# What does a lactococcin 972 family bacteriocin ask of a nanobody?

## What is the target, and where does the binder sit?

The target is a lactococcin 972 family bacteriocin from Lactobacillales, possibly shown as a single domain. Bacteriocins are antibacterial proteins or peptides made by bacteria. The binder is a nanobody, a single antibody domain.

Target sequence: MKSAKKLMTAFAVTAGLLGTGVGSAVMAASVGGGTWNYGVGLTGTFGYSDYLHNSKTHSASVGRTKSDCNKVTKTKGVWAQSKYTKIPPTGLNYWWSVS

Starting nanobody: EVQLVESGGGLVQTGGSLRLSCTASGSISNFLFMGWYRQVPGTQYELVAGIFRSGSTIYEDSVKGRFTISRDNAKNTLYLQMNSLKPEDTGMYYCAGKLRGRKQPSWGQGTQVTVSS

Predicted complex (target, then binder):
């Protein structure tokens, strides 16, 4: 979230629906011209980062650092869905990018 | 904030049984998922067994047929029945649950299980 948006993030306790954990609720954020969903999987065993941009190549990443993460890159209109296993799933960072 | 406290760990011989309990300070019926996790010294944590709010269960392959997860909502308690214990089951066992409305699971402090040969 780049601006002081309303407490939408406070409503979504569980992770996003697209390519993510079982039974998760989605906190969709409009960033970089695309849609970004991220969070901790329901079983407490991973973090996920999913990003979709409809007109550009794009990526989603999740991990401990930029050098220790899983990065998934997809072409326009295809969800980039990444996941990083860690127990407990604390201390994870989440990213998106657009080329 | 729901607190979780594990009990029932101890020293047991190979082939023995233990029953772990995890008592919550509040209603466990609101957890979307509860599970038992373990850390064997020198290794990463692993999910041993889990139960979804629906009642569906999952198990690590190495414990299938030997361990049974269950819950008693009236007592706000999660259980792990561990039968046919092996030295490889030795570790610190943690209870955790994912509440609706929380970003991270709530974790207990753990209970030690030691299986001697």

Numbering simply runs along each chain, with no antibody numbering scheme. The target's site combines strand residues Y38, G39, V40 and Y48 with loop residues A25, V26, G41 to T45 and I87 to T90. None of these is charged, and L42 and the prolines P88 and P89 offer greasy surface.

In the starting model, the binder's L32, F33, F52 and K98 all touch the target's L42. Framework residues Y45 and W107 rest against P88, L47 against T45, and P105 against V40, while Y37 hydrogen-bonds to the backbone of T43.

Each round mutates the parent sequence, meaning the best design so far. Structures and outcomes alike, whether a mutation seems to help, hurt or change nothing, are computed, not measured.

## L32→F, F52→I, K98→T, P105→L

Summarise the binding consequence for the target of combining L32→F in CDR1, F52→I in CDR2, and K98→T and P105→L in CDR3.

Prediction: reduced binding, by a large margin; the parent sequence stays. In the parent, L32, F52 and K98 meet the target's L42, and P105 meets V40. The model finds no reliable placement for the variant, so its new contacts can't be read. One possible reason is that F52→I gives up an aromatic ring that also covers T43.

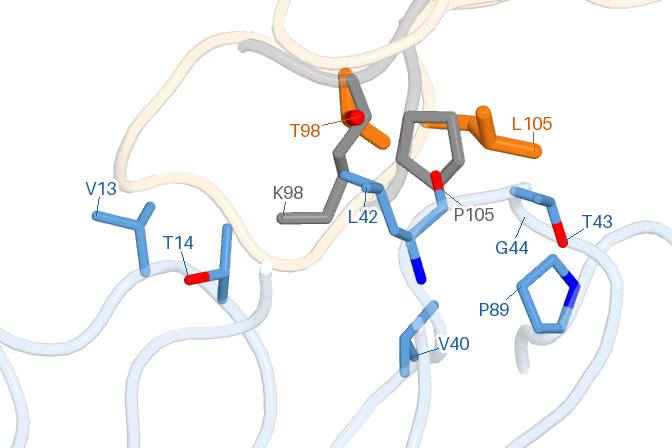
Close-up of P105→L and K98→T near the target's V40, L42 and P89, with old side chains gray, new ones orange and target residues blue. Throughout, dashed lines are the polar contacts of just the one model drawn; the text follows the consensus of the predictions, so the two can differ.

## K98→R, G101→E

Do K98→R and G101→E, both in CDR3, compromise binding relative to the parent sequence?

Prediction: no, they improve it, and this variant becomes the parent sequence. K98 only rests on the target's L42. R98 keeps that contact and adds hydrogen bonds to the backbone of V40 and G41, probably because arginine offers more hydrogen-bonding groups than lysine. G101 has no lasting contact, and E101 merely grazes A25. The pose also shifts, so the gain belongs to the pair.

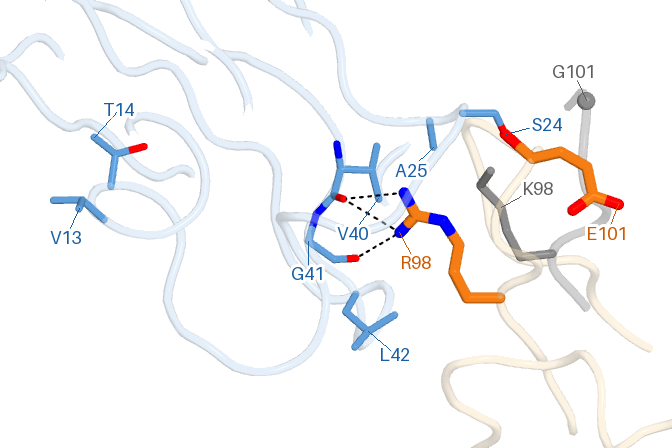
Close-up of K98→R and G101→E near the target's A25, V40, G41 and L42.

## L32→F, F52→W, R98→G, E101→G

How does the variant with L32→F in CDR1, F52→W in CDR2, and R98→G and E101→G in CDR3 fare against the parent sequence?

Prediction: it fares far worse, and the parent sequence stays. F32 still covers the target's L42, but W52 keeps only T43 of the pair L42 and T43. G98 hardly meets L42 and loses R98's hydrogen bonds to V40 and G41, as expected of a residue with no side chain to make them. The slight E101 contact goes too, as does Q104's hydrogen bond to the backbone of P89.

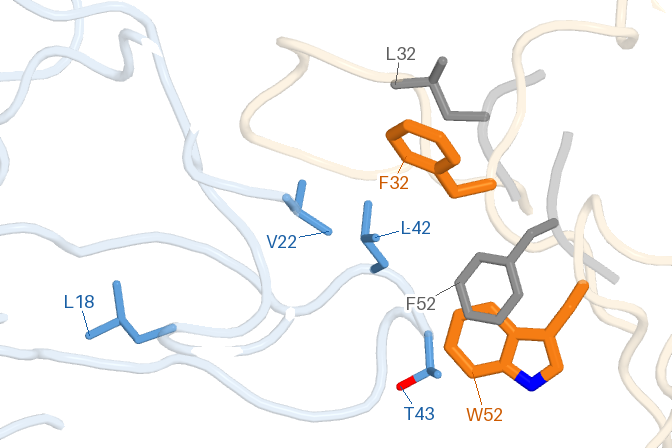
Close-up of F52→W and L32→F near the target's L42 and T43.

## F52→Y, R98→T, K103→R

Better, worse or tie: which tag suits F52→Y in CDR2 with R98→T and K103→R in CDR3?

Prediction: better, and the variant becomes the parent sequence. Y52 stays on the target's L42 but leaves T43. T98 swaps R98's hydrogen bonds for one to the backbone of L42, which it also touches; a small polar side chain apparently suffices here. R103, like K103, makes only slight contact. In the shifted pose, the unmutated R102 gains a hydrogen bond to N37 and a backbone-to-backbone one with V40, and Q104 settles on P89. No single mutation can claim the gain.

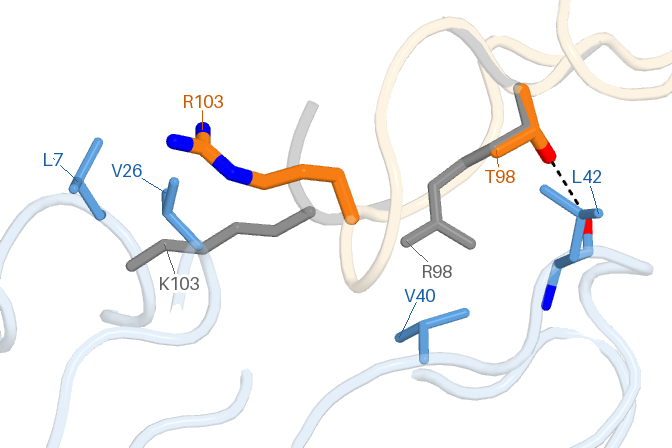
Close-up of R98→T and K103→R near the target's V26, V40 and L42.

## L32→V, F33→L, R102→G, R103→K

Is complex formation favoured or disfavoured by L32→V and F33→L in CDR1 with R102→G and R103→K in CDR3?

Prediction: strongly disfavoured; the parent sequence stays. In the parent, L32 and F33 cover the target's L42, F33 also reaches T43, and R102 lies on V26, M27 and Y48 while hydrogen-bonding to N37 and Y48. The variant has no trustworthy pose. Glycine at 102 cannot replace arginine's side-chain bonds, which may contribute to the loss.

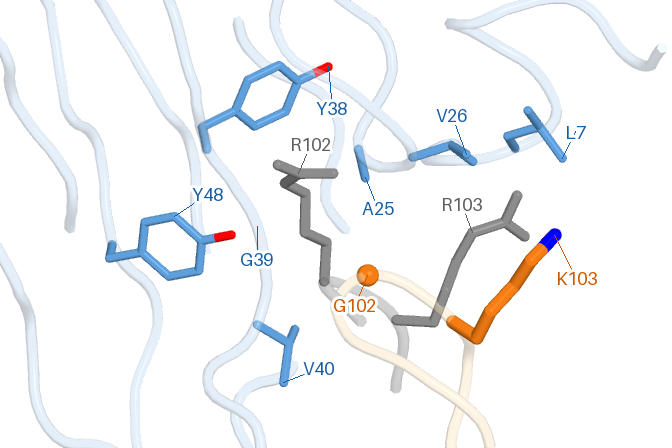
Close-up of R102→G and R103→K near the target's V26, Y38, V40 and Y48.

## L32→W, Y52→R, R102→V, R103→Y

Summarise the binding consequence of L32→W in CDR1, Y52→R in CDR2, and R102→V and R103→Y in CDR3.

Prediction: greatly reduced binding; the parent sequence stays. W32 and R52 only brush the target's L42, where L32 and Y52 sit firmly. V102 moves to S24 and drops R102's hydrogen bonds, while Y103 gains V40, G44 and P89. Q104 loses P89, and P105 loses G44. Valine's nonpolar side chain cannot hydrogen-bond, a likely part of the cost.

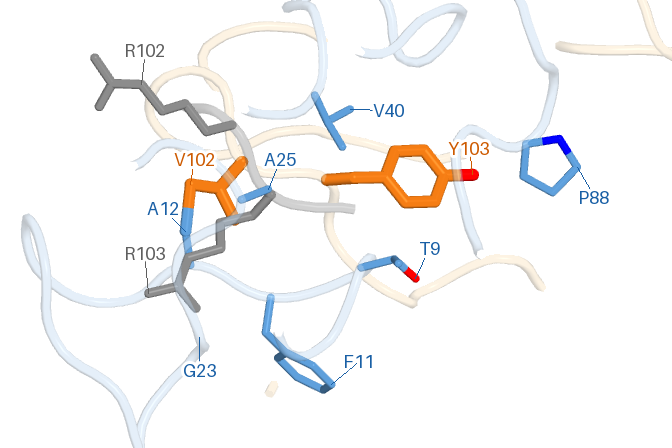
Close-up of R102→V and R103→Y near the target's A25, V40 and P88.

## N30→D, R102→K, P105→I

Does N30→D in CDR1, joined by R102→K and P105→I in CDR3, compromise binding relative to the parent sequence?

Prediction: yes, severely, and the parent sequence stays. Residue 30 has no lasting contact before or after. K102 merely grazes the target's A25, losing R102's bonds to N37, Y48 and V40, so positive charge alone does not seem to preserve them. I105 extends P105's contact with G44 to V40 and P89, and R103 reaches L42, but Q104 leaves P89.

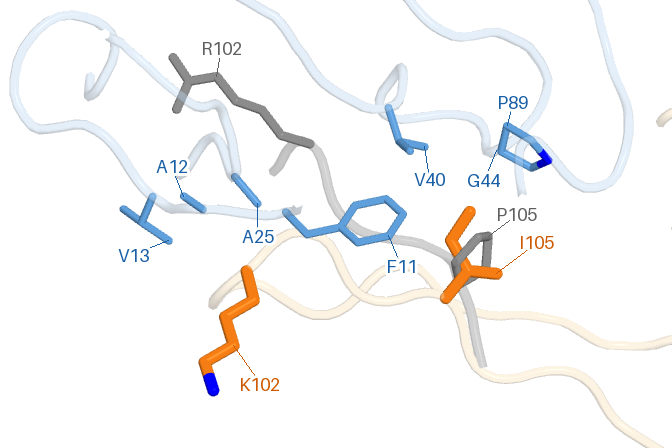
Close-up of R102→K and P105→I near the target's A25, V40, G44 and P89.

## F33→G, T98→K, E101→N

How does the variant with F33→G in CDR1 and T98→K and E101→N in CDR3 fare against the parent sequence?

Prediction: it fares far worse; the parent sequence stays. F33 covers the target's L42 and T43, T98 touches L42 and hydrogen-bonds to its backbone, and E101 scarcely meets A25. With no dependable model of the variant, what replaces these contacts is unknown. Glycine's lack of an aromatic ring at 33 is a plausible part of the problem.

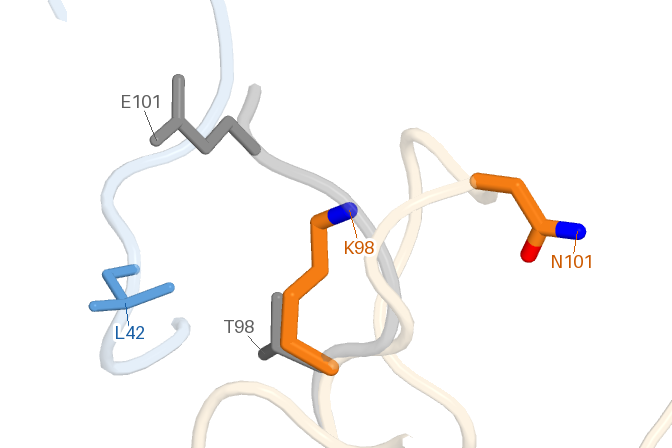
Close-up of T98→K and E101→N near the target's L42.

## F33→Y, E101→Q, R102→N

Better, worse or tie: which tag suits F33→Y in CDR1 with E101→Q and R102→N in CDR3?

Prediction: worse, by a wide margin; the parent sequence stays. Y33 keeps F33's contacts with the target's L42 and T43, while Q101 loses a contact that was slight anyway. N102 retains a hydrogen bond to Y48 but not R102's other contacts, perhaps because asparagine is shorter.

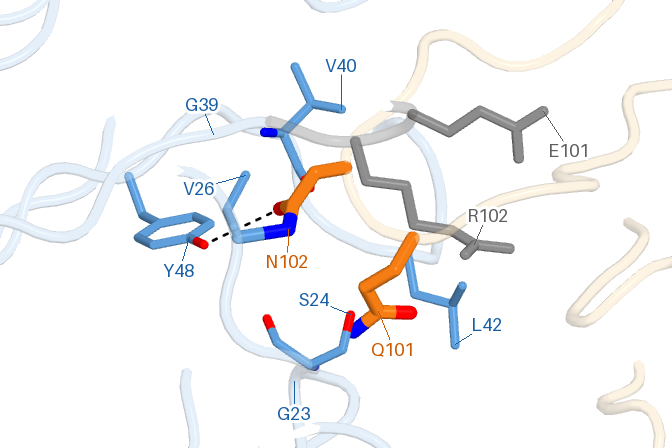
Close-up of R102→N and E101→Q near the target's V26, V40 and Y48.

## F33→Y, E101→Y, R103→Y

Is complex formation favoured or disfavoured by F33→Y in CDR1 with E101→Y and R103→Y in CDR3?

Prediction: strongly disfavoured; the parent sequence stays. Y33 again holds the target's L42 and T43. Y101 trades a glancing contact with A25 for one with G19 and T20, and Y103 gains G44 and P89. Yet the pose shifts: R102 loses its bonds to N37 and V40, and Q104 its bond to P89. The added aromatic contacts apparently do not compensate.

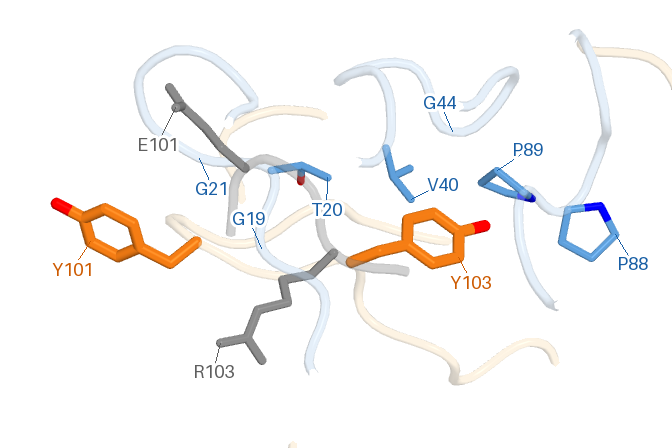
Close-up of R103→Y and E101→Y near the target's G19, T20, G44 and P89.

## L32→N, T57→L, R100→I, P105→I

Summarise the binding consequence of L32→N in CDR1, T57→L in CDR2, and R100→I and P105→I in CDR3.

Prediction: enhanced binding, and the variant becomes the parent sequence. N32 loosens its hold on the target's L42, and residue 57 touches nothing steadily before or after. I100 newly covers L42, and I105 moves from P105's place on G44 to P89; greasy side chains plausibly suit these greasy neighbours. Y37 also reaches I87, and R103 hydrogen-bonds to the backbone of Y38. These gains accompany losses by R102 and Q104, and the four mutations are not separated.

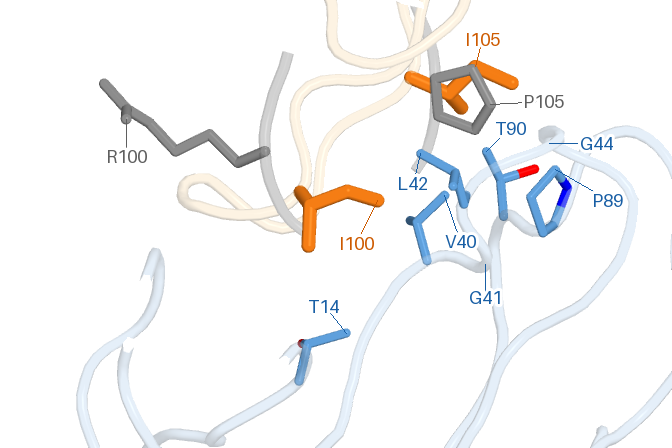
Close-up of R100→I and P105→I near the target's V40, L42, G44 and P89.

## I58→W, T98→S, I100→L, I105→V

Do I58→W in CDR2 and T98→S, I100→L and I105→V in CDR3 compromise binding relative to the parent sequence?

Prediction: yes, by a large margin; the parent sequence stays. I58 barely meets the target's T43, T98 hydrogen-bonds to the backbone of L42, I100 covers L42, and I105 covers P89. Three of the swaps are chemically mild, and the variant's pose is too uncertain to explain the drop. Tryptophan's bulk at 58 is one possible cause.

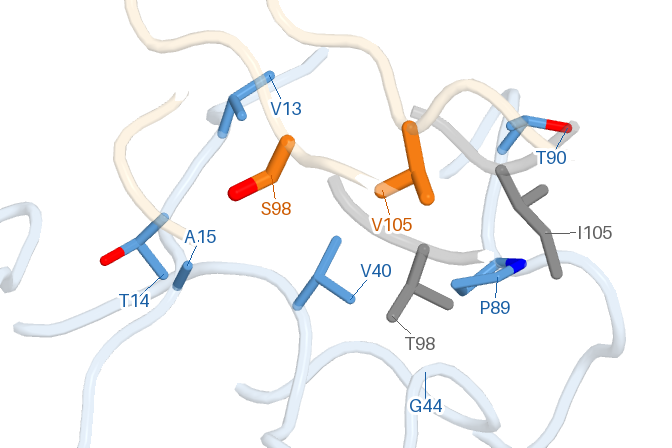
Close-up of I105→V and T98→S near the target's V40, G44 and P89.

## T98→M, I100→D, R103→V, Q104→V

How does the variant with T98→M, I100→D, R103→V and Q104→V, all in CDR3, fare against the parent sequence?

Prediction: it fares far worse; the parent sequence stays. T98 and R103 hydrogen-bond to the backbone of the target's L42 and Y38, I100 covers L42, and Q104 only skims V40. The variant's placement is unreliable. A charged aspartate probably suits the greasy L42 poorly, and neither methionine nor valine can readily replace the lost hydrogen bonds.

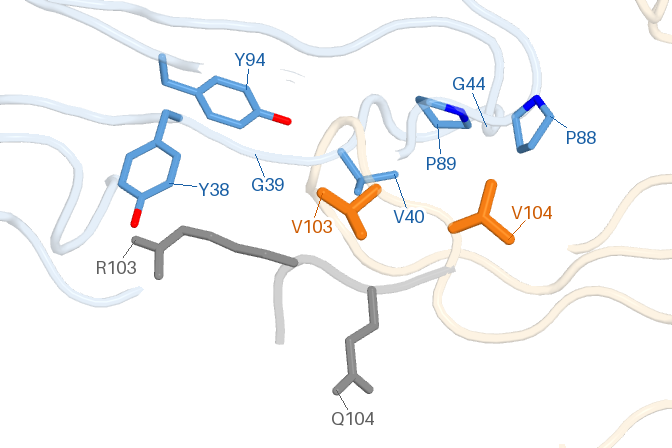
Close-up of R103→V and Q104→V near the target's Y38, G39, V40 and P89.

## R53→S, E101→D, R103→Q

Better, worse or tie: which tag suits R53→S in CDR2 with E101→D and R103→Q in CDR3?

Prediction: worse, by a wide margin; the parent sequence stays. Residue 53 has no steady contact either way, and D101 loses E101's faint touch on the target's A25 and V26. Q103 bonds to the backbone of V40 instead of Y38 and gives up R103's packing on Y38 and G39, perhaps because it is shorter. T98 gains contact with L42, without rescuing the prediction.

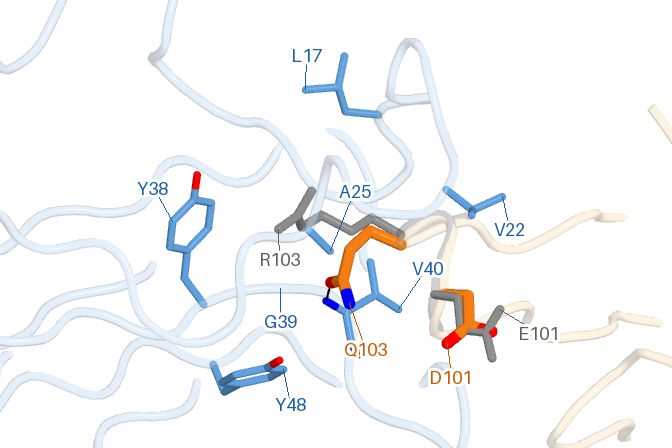
Close-up of R103→Q and E101→D near the target's A25, Y38, G39 and V40.

## I100→V, Q104→I, I105→T

Is complex formation favoured or disfavoured by I100→V, Q104→I and I105→T in CDR3?

Prediction: strongly disfavoured; the parent sequence stays. I100 covers the target's L42, I105 covers P89, and Q104 makes slight contact with V40. No dependable pose shows what follows. Valine is smaller than isoleucine and threonine more polar, so both greasy contacts may weaken.

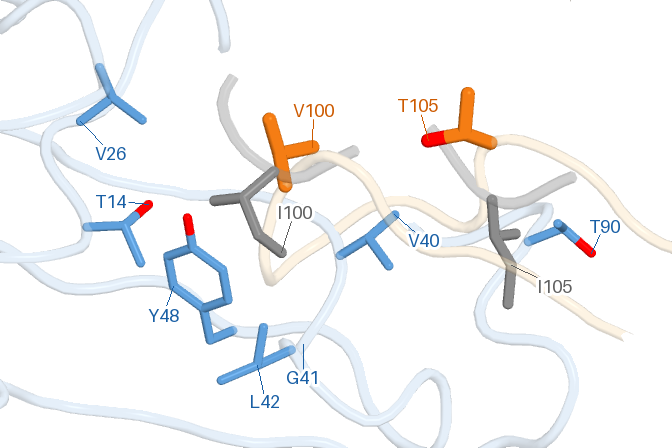
Close-up of I100→V and I105→T near the target's V40, L42 and T90.

## F33→Y, R103→H

Summarise the binding consequence of F33→Y in CDR1 with R103→H in CDR3.

Prediction: greatly reduced binding; the parent sequence stays. F33 covers the target's L42 and T43, while R103 lies on Y38 and G39 and hydrogen-bonds to the backbone of Y38. The variant's pose is unreliable. Histidine is shorter than arginine and may not reach as far, but the pair leaves the cause open.

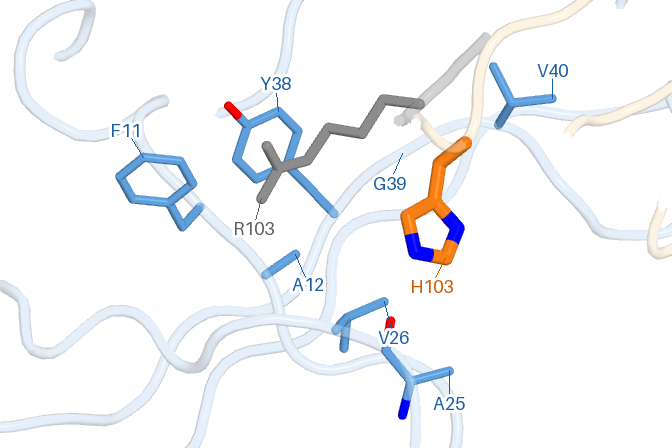
Close-up of R103→H near the target's V26, Y38, G39 and V40.

## I100→L, I105→Y

Do I100→L and I105→Y, both in CDR3, compromise binding relative to the parent sequence?

Prediction: yes, severely; the parent sequence stays. L100 loses I100's steady contact with the target's L42, and Y105 rests on G44 instead of P89. Y37 also leaves I87, and R103 loses its bond to Y38. Leucine is as greasy as isoleucine, so side-chain shape may matter at 100.

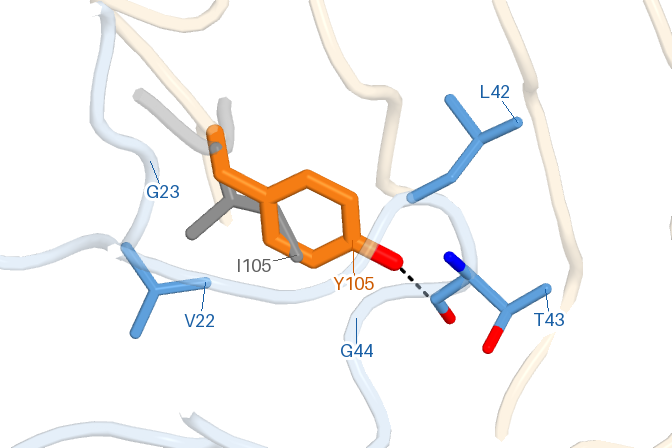
Close-up of I105→Y near the target's L42, T43 and G44.

## Y52→F, L57→I, T98→K, I100→L

How does the variant with Y52→F and L57→I in CDR2 and T98→K and I100→L in CDR3 fare against the parent sequence?

Prediction: it fares worse, and the parent sequence stays. F52 keeps the target's L42 and T43, and residue 57 remains without steady contact. K98 touches V40 and L42 but loses T98's hydrogen bond to L42. L100 leaves L42 for S24 and A25, while R103 gains V26, M27 and V40. Y37 leaves I87. The lost greasy contacts may outweigh the new ones.

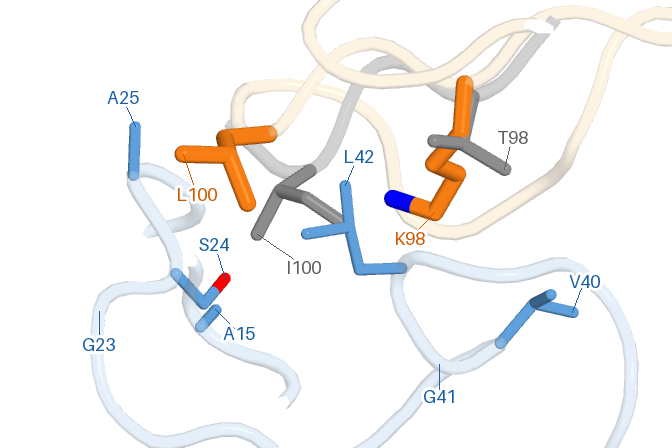
Close-up of I100→L and T98→K near the target's S24, A25, V40 and L42.

## Which sequence stands at the end?

The overall best is the parent sequence created by L32→N, T57→L, R100→I and P105→I. It also carries F52→Y, K98→T, G101→E and K103→R, and is predicted to bind far better than the starting nanobody, with a confidently modelled interface.

Final design: EVQLVESGGGLVQTGGSLRLSCTASGSISNFNFMGWYRQVPGTQYELVAGIYRSGSLIYEDSVKGRFTISRDNAKNTLYLQMNSLKPEDTGMYYCAGTLIERRQISWGQGTQVTVSS

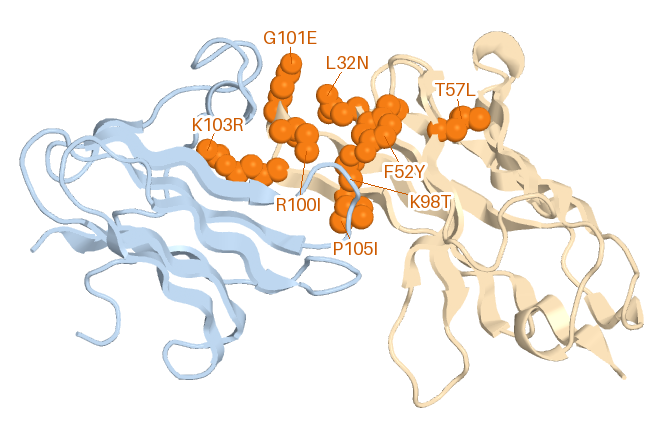
The whole final complex, with the target pale blue, the binder pale orange and the side chains that differ from the start as orange spheres.

## What does this target want from a binder?

The predictions favor a mostly greasy and aromatic surface around the target's L42, T43 and prolines, supported by a few side chains that hydrogen-bond to its backbone. Mutations always come in groups, so each lesson about a position is tentative.

On the binder, F33 and Y52 cover L42 and T43, and aromatic side chains look suitable there. Tyrosine at 33 keeps the contacts but appears only in losing sets. The framework's Y37, Y45, L47 and W107 hold T43, T45, I87 and P88 and are never mutated, so keeping them is the cautious choice.

In CDR3, isoleucine is the favored choice at 100, against L42, and at 105, against P89. Leucine, valine and aspartate at 100 occur only in losing sets; isoleucine at 105 occurs in one losing set as well as the final design. Position 98 seems to want a small side chain that can hydrogen-bond, as threonine does, though arginine also serves in an earlier parent. Position 103 favors arginine, long and charged, reaching Y38 and G39.

The predictions advise against placing a negative charge beside L42, shortening R103, or counting new contacts as success, since several losing variants gain some. E101 is retained although its contacts are too slight to explain why.